# Designing a minibinder for a VapC family toxin

The target is a VapC family toxin of a type II toxin-antitoxin system, from candidate phyla bacteria.

Target sequence: MGEIEVRILATLRKYHFVGVDTMGFIYHFEKNENYQPFTTVLFDSIESGAIKAVTSIITLLEVLVRPKKERNKHLVEEYKFLLQTFPNLEMVSLDEKTADIASSLRAEYNIKTGDAFQVASSILAGAKAFVTNEPSLKRIDRLDIIIMKEVLGI

Starting minibinder sequence: MSEEVRRRLERKKEAALRAVERVKEQRADFSDEELERFIRLVERFREALLEMGLSDEGIDRIIRVLRRML

Here is the predicted structure of the unmutated complex.
């Protein structure tokens, strides 16, 4: 395991339970070369149980867009199965409590609706950190924000 | 085990089983290699499926049914 992967693992294990933004899944599923060092450690840690994770059902929406545009039915079913069965990962629905928290986040931090729902879902589930690549979310002081490109040094 | 955890696991089980049923219904849209890959996912996540309340025998049955479609 390289030096960067050790640093990523040490960062993630400090929190034990993290929220994961849509882009964490997209980079992982699509094997993005720049982010794969981070997402490999992240998803291996979730699968093994070293950490727990939560994501919003918005993640399901977003990961299915490209396969559906391409009429790739097998990938649609594969991603649905993956997200629903992945060990130690909870995908949470949007409800009134989530919307209430998300509205407060938007009012306080002026963030986009999708980001507000993702962060609100993490807060409501009790996650200690939120993994994203959106730097503007660092303004949020309700939980720690882990920016993937900052941890990677890019 | 809390009732909330039990309900969550039951919903995950139902969703996983629905995904298997959709794959069976859409068999024509999968190449043999794509179906093989899906079967490997079912096996890879056996422990998660057991935690959700499926049995080893039930998981074996799912795999056998899918393999018969190859």

All structures and binding effects described here are predicted by computation, and none has been measured in a laboratory.

## The first helix and the connecting loop

Round 1 changes K to P at position 12, in the binder's first helix, and the modelled interaction gets much weaker. K12 only grazes the target's Q84 and L89, yet with proline the complex has no reliable predicted arrangement. Proline lacks the backbone NH needed for helical hydrogen bonding, so it probably distorts the helix. The starting design remains the parent sequence, the best so far and the basis for the next mutation.

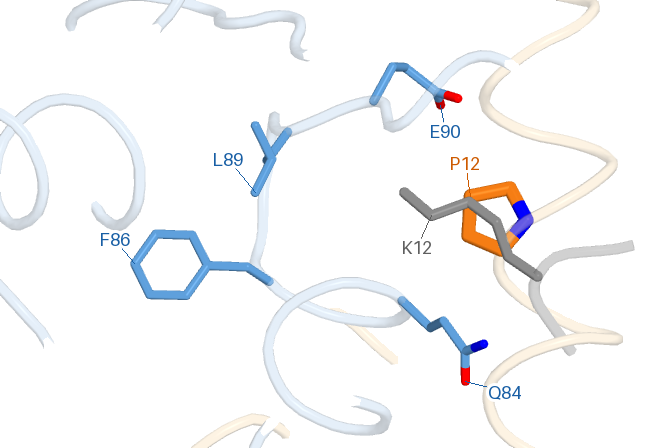
K to P at position 12 near target Q84, F86, L89 and E90, with the old side chain in gray, the new one in orange and target residues in blue. In every panel, a dashed line is a polar contact in that particular model; the text goes by what most predictions agree on, which may be fewer bonds.

Round 2 combines Q to R at position 26, in the first helix, with F to Y at position 30, in the following loop. The variant is predicted to bind worse. R26 loses the hydrogen bond that glutamine makes to target E77, while Y30 keeps phenylalanine's contact with target H74 but not with E77. The binder's V23 also lets go of E77. Reduced contact with this glutamate may explain the result, though neither mutation can be singled out.

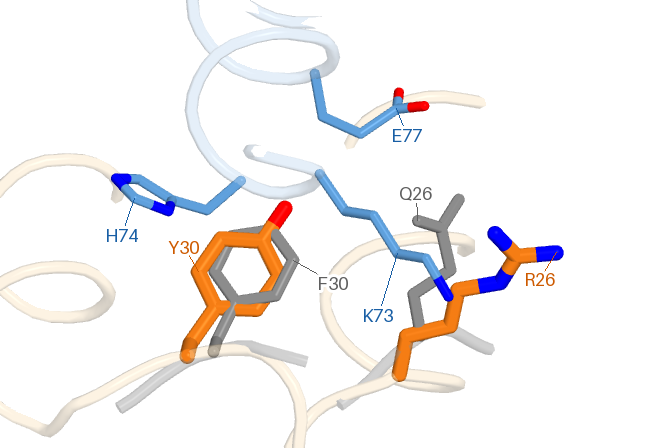
Q to R at position 26 and F to Y at position 30, with target K73, H74 and E77.

Round 3 makes R to K at position 8, in the first helix, and E to K at position 34, in the second. The calculation disfavors the pair. K8 forms a salt bridge with target E90, which arginine only brushes. K34 still lies against target H74 but loses glutamate's hydrogen bond to it, a loss that may outweigh the new bridge.

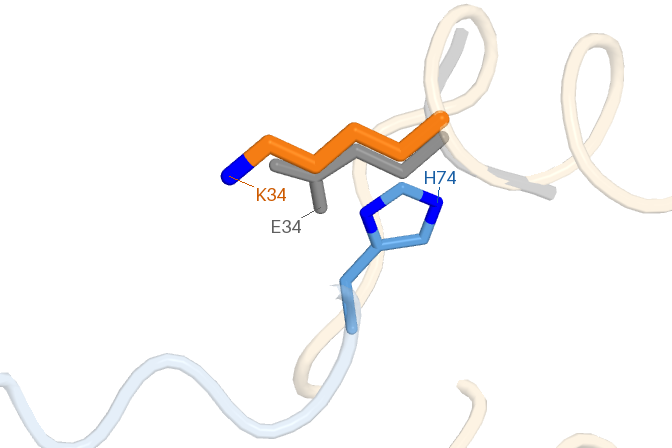
E to K at position 34, beside target H74.

Round 4 tries R to D at position 8 alone, and it comes out behind in the prediction. Aspartate makes no lasting contact with the target, and farther away the binder's L41 loses touch with target E78. A negative charge is plausibly a poor neighbor for the target's acidic E90.

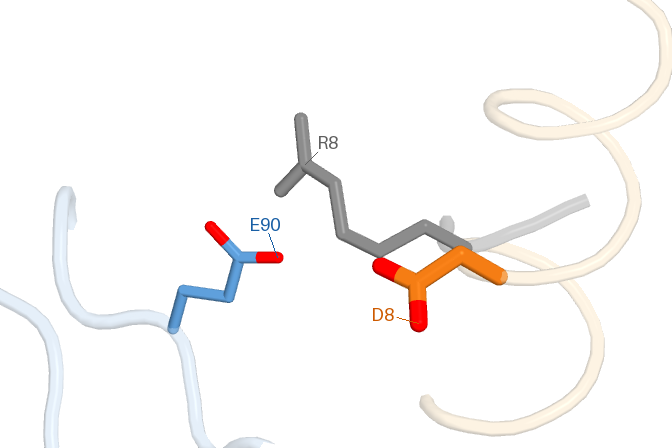
R to D at position 8, near target E90.

In round 5, K to L at position 12 accompanies L to H at position 49, in the second helix. This design is predicted to bind far worse, and its placement on the target is uncertain. Both original residues make only light contact, K12 with target Q84 and L89, and L49 with target F81 and T85. Removing a charge near target E90 or putting a polar ring at a greasy site could each be responsible.

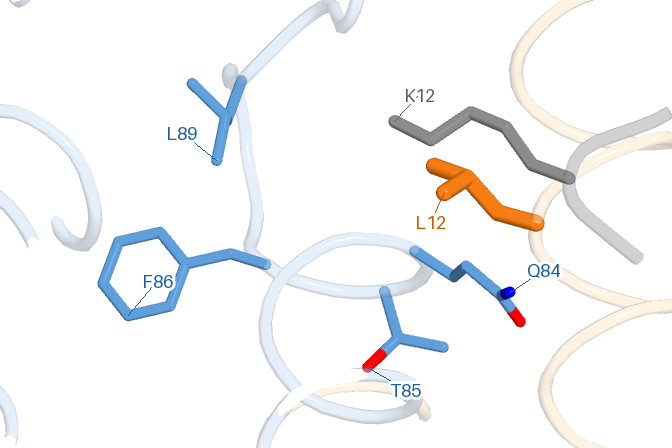
K to L at position 12, with target Q84, T85, F86 and L89.

## Side chains facing target H74, F81 and Q84

Round 6 changes E to Q at position 34, and the modelled interaction gets stronger. Both residues rest against target H74 and hydrogen-bond to it, so the contacts alone do not explain the gain. Glutamine keeps glutamate's reach without its charge, which may suit a surface that also carries the acidic E77 and E78. This variant becomes the parent sequence.

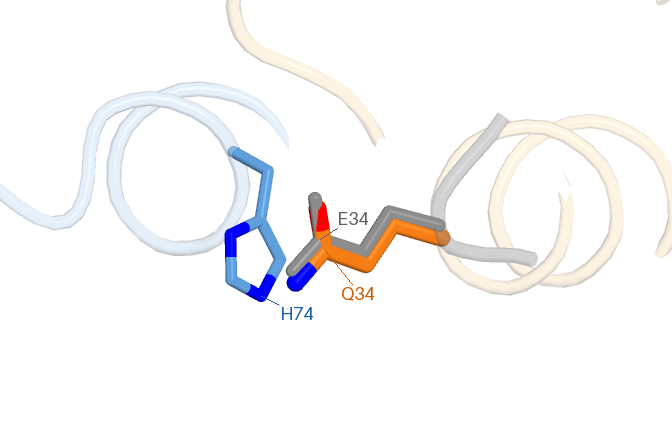
E to Q at position 34, beside target H74.

Round 7 pairs A to L at position 15, in the first helix, with F to Y at position 38, in the second. The pair is strongly disfavored by the calculation. Position 15 still meets target Q84 and position 38 still meets target F81, although the binder's L41 loses contact with target E78. Branched bulk at 15 or an added hydroxyl at 38 may disturb the fit, but the contacts do not settle which.

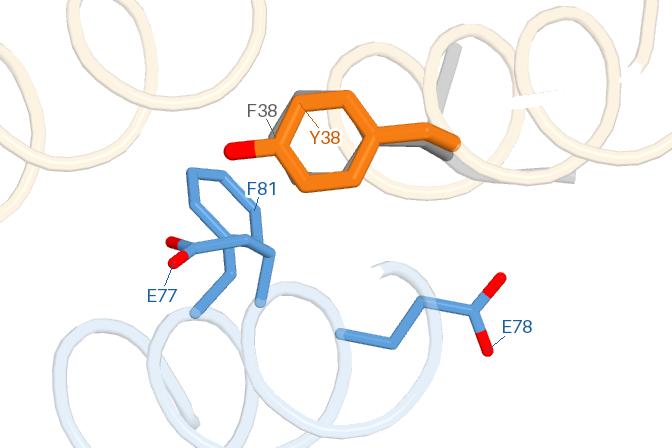
F to Y at position 38, with target E77, E78 and F81.

Round 8 makes A to G at position 15, which comes out ahead in the prediction. Alanine sits against target Q84, whereas glycine hardly reaches it. Since glycine also tends to destabilize helices, the gain has no obvious explanation, though a small shift in how the helix lies is possible. G15 joins Q34 in the parent sequence.

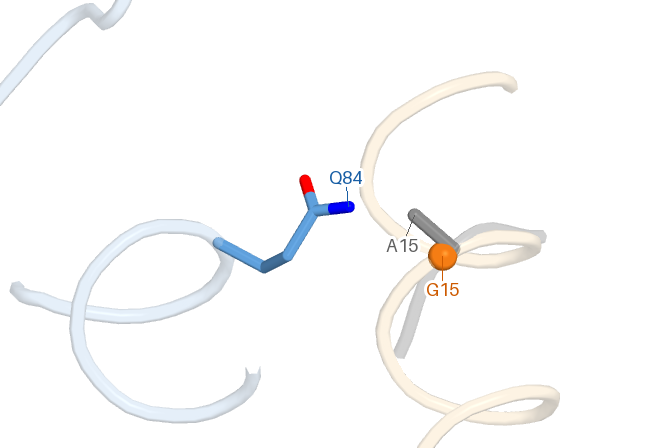
A to G at position 15, beside target Q84.

## Along the second helix

Round 9 introduces F to R at position 45 and M to P at position 52, and the modelled interaction gets much weaker. F45 covers the target's L82, T85, F86 and P87. Arginine covers these too, reaches F81, and hydrogen-bonds to T85 and to the backbone of L82 and T85. P52 gives up methionine's contact with T85. Elsewhere, binder A48 gains contact with T85, binder L41 leaves target E78, and binder R44 loses its salt bridge to target E47. This round alone cannot apportion the damage.

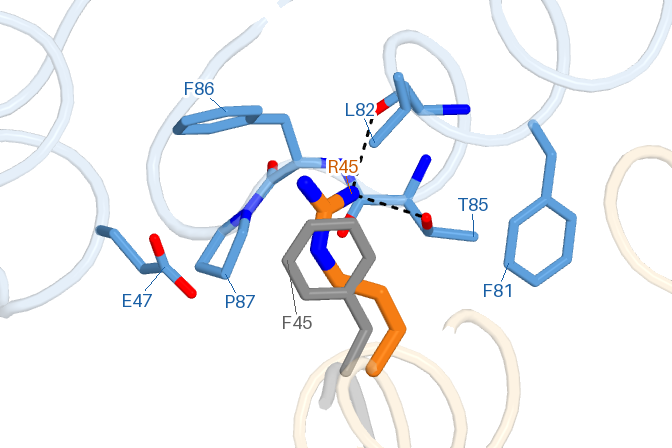
F to R at position 45, with target E47, F81, L82, T85, F86 and P87.

Round 10 combines Q to Y at position 34 with R to K at position 44. The result is predicted to bind far worse, with no dependable docking arrangement. In the parent sequence, Q34 hydrogen-bonds to target H74 and R44 pairs with target E47. A bulky ring may not reproduce the first interaction, and the shorter lysine may not hold the second.

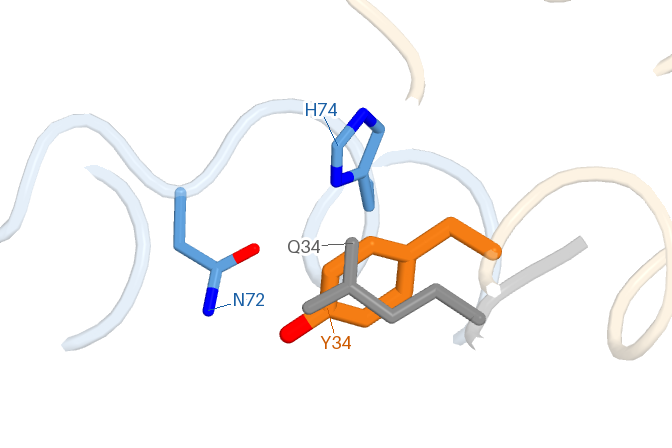
Q to Y at position 34, with target N72 and H74.

Round 11 tests F to R at position 45 by itself, and it comes out about level in the prediction. R45 lies against target F81, T85, F86 and P87 and makes the same hydrogen bonds as in round 9. The binder's V20, F38 and A48 gain contacts, while the L41 contact with target E78 and the R44 bridge to target E47 are again lost. Arginine's long chain and hydrogen bonds apparently compensate for the missing ring.

The parent sequence keeps F45, but the comparison points to P52 as the main problem in round 9, probably through helix disruption or loss of the contact with target T85.

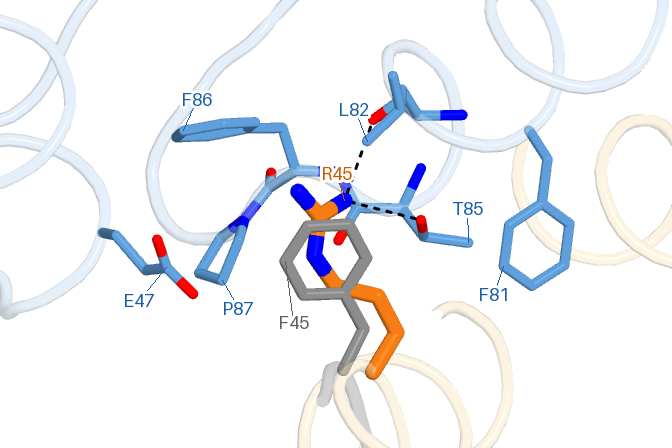
F to R at position 45 as a single mutation, with target E47, F81, L82, T85, F86 and P87.

Round 12 makes V to M at position 23, in the first helix, and Q to N at position 34. The calculation strongly disfavors them. M23 keeps valine's contact with target E77 and adds H74, and N34 retains the hydrogen bond to H74. The binder's R37 also bonds to H74, but its Q26 loses the bond to E77. As in round 2, that loss may matter more than the contact tally suggests, though the cause is not isolated.

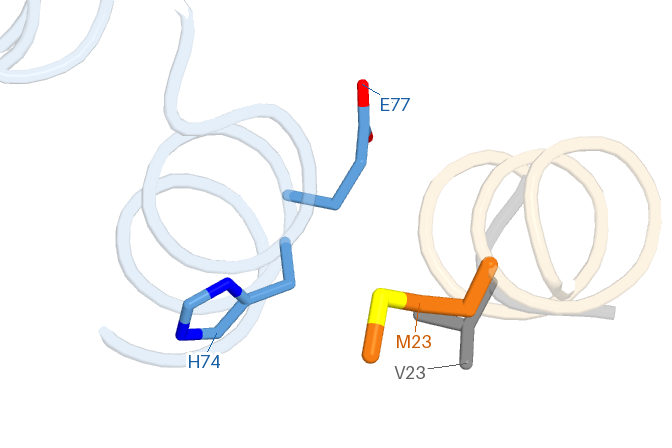
V to M at position 23, with target H74 and E77.

Round 13 changes R to N at position 37, and the variant is predicted to bind worse. Arginine forms a salt bridge with target E78, whereas asparagine makes no persistent contact. It probably lacks both the length and the charge that this glutamate calls for.

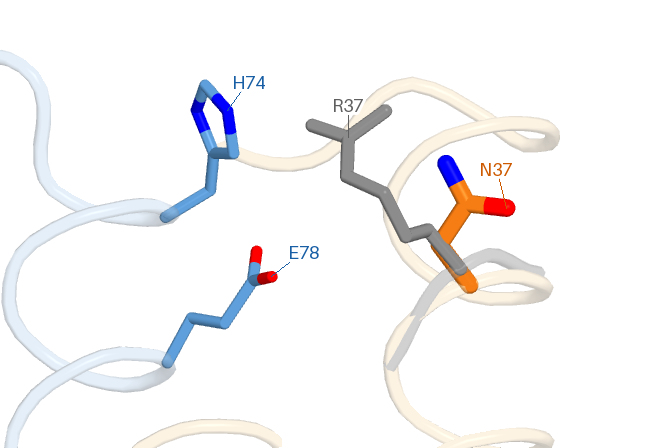
R to N at position 37, with target H74 and E78.

Round 14 tries F to I at position 45, which falls far behind in the prediction. The model can no longer place the binder with confidence. Isoleucine is hydrophobic, but it is short and branches near the backbone. Because arginine is tolerated here, the ability to span the target's patch from L82 to P87 seems to matter more than hydrophobicity alone.

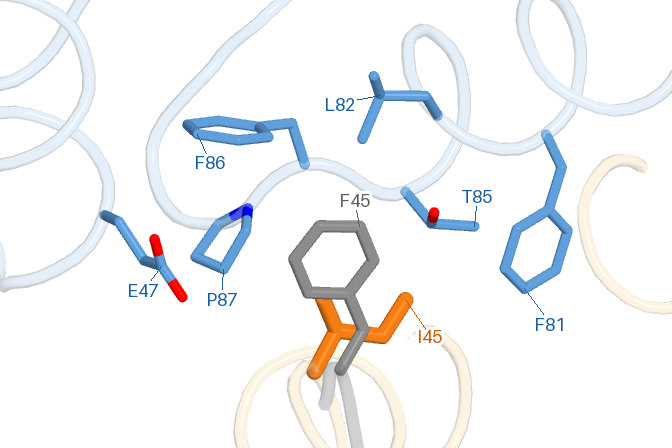
F to I at position 45, with target E47, F81, L82, T85, F86 and P87.

With L to Q at position 49 in round 15, the modelled interaction gets much weaker and the binding arrangement becomes uncertain. L49 only skims target T85, so direct contact hardly accounts for the effect. Leucine may instead support the binder's own hydrophobic core, which would also fit the result with histidine in round 5.

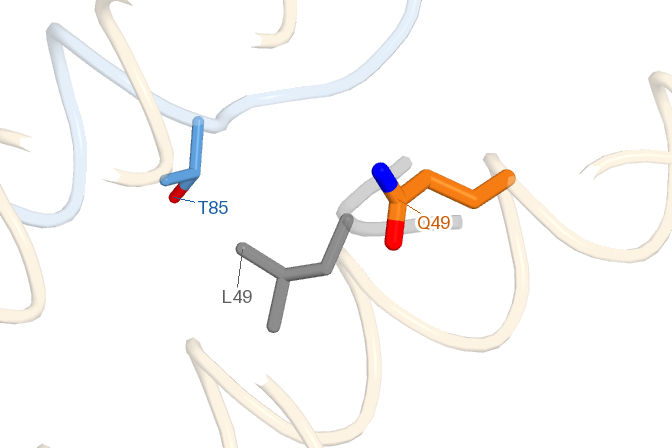
L to Q at position 49 near target T85, with the variant superimposed on the parent sequence's pose.

## The loop and the flanks of the hydrophobic patch

Round 16 combines S to T at position 31, in the loop, with A to Q at position 48, in the second helix. The pair is favored by the calculation. Neither residue at 31 engages the target consistently, but Q48 settles against target T85 and P87, which alanine scarcely reaches. The binder's F30, F38 and L49 also gain contact with target K73, E78 and F81, respectively. Glutamine's reach is a plausible cause, though T31 could help by shaping the loop. Both mutations enter the parent sequence.

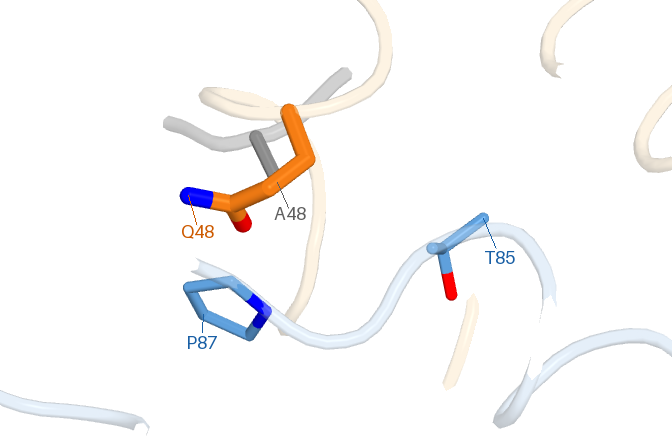
A to Q at position 48, with target T85 and P87.

Round 17 makes A to N at position 19, in the first helix, and F to W at position 30. This variant is predicted to bind better. N19 keeps alanine's contact with target F81 and adds hydrogen bonds to E77 and to the backbone of E77 and F81. W30 stays against target H74 and E77 but gives up K73, while binder A16 and F38 lose contact with target F81 and E78, respectively. The new hydrogen bonds offer a likely explanation, although neither mutation is tested alone. Both are carried forward.

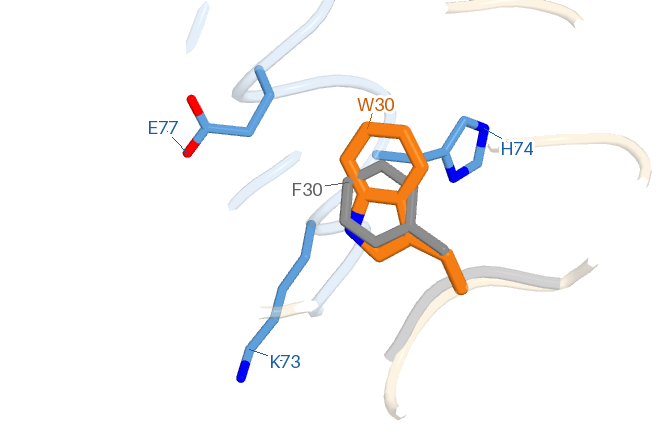
F to W at position 30, with target K73, H74 and E77.

Round 18 changes G to R at position 15, and predicted binding stays about the same. Arginine lies against target Q84 and hydrogen-bonds to it, where glycine makes only faint contact. The cost of ordering a flexible side chain may cancel that benefit. The parent sequence keeps G15.

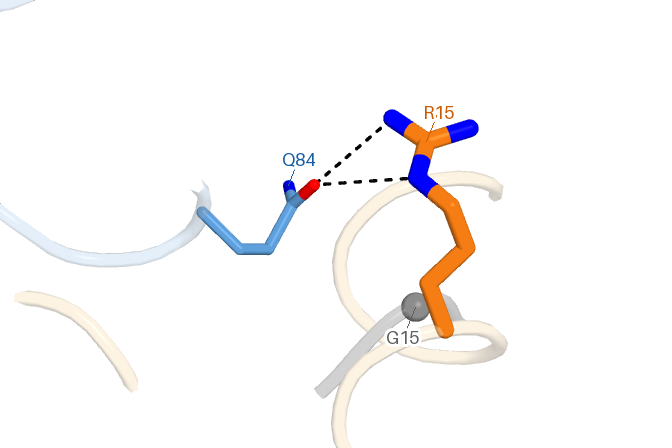
G to R at position 15, beside target Q84.

## The interface as a whole

The best design is the one from round 17. It carries G15, N19, W30, T31, Q34 and Q48, has a confidently modelled interface, and is predicted to bind far better than the starting design.

Final sequence: MSEEVRRRLERKKEGALRNVERVKEQRADWTDEQLERFIRLVERFREQLLEMGLSDEGIDRIIRVLRRML

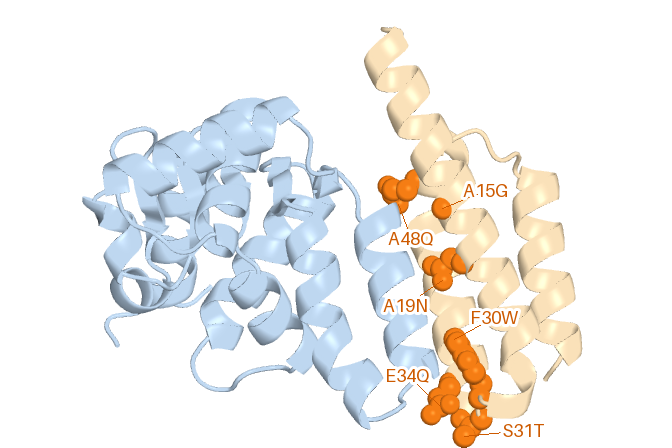
The final complex, with the target in pale blue, the binder in pale orange and side chains that differ from the start as orange spheres.

The predictions favor a largely hydrophobic center, with binder F38, L41, V42 and L49 against target F81, and F45, Q48 and M52 against the stretch around target T85. Position 45 appears to need reach: phenylalanine or arginine serves, while isoleucine does not. Position 49 does best with leucine among the residues tried, even though its direct contact can be slight.

Around this center, the calculation favors well-placed polar groups. Binder N19 and Q26 hydrogen-bond to target E77, while neutral Q34 bonds to target H74 and the aromatic W30 lies against both. Long, positive side chains meet the target's glutamates: R8 and K12 at E90, R22 at E77, R37 at E78 and R44 at E47. Binder D29 pairs with target K73. Position 15 accepts glycine or arginine about equally, so extra contact there brings no predicted gain.

The predictions argue against proline at helical positions 12 and 52, an acid at 8, a short neutral residue at 37 and a polar one at 49. They also favor preserving the hydrogen bonds from binder position 26 to target E77 and from position 34 to target H74, although that evidence comes from paired mutations.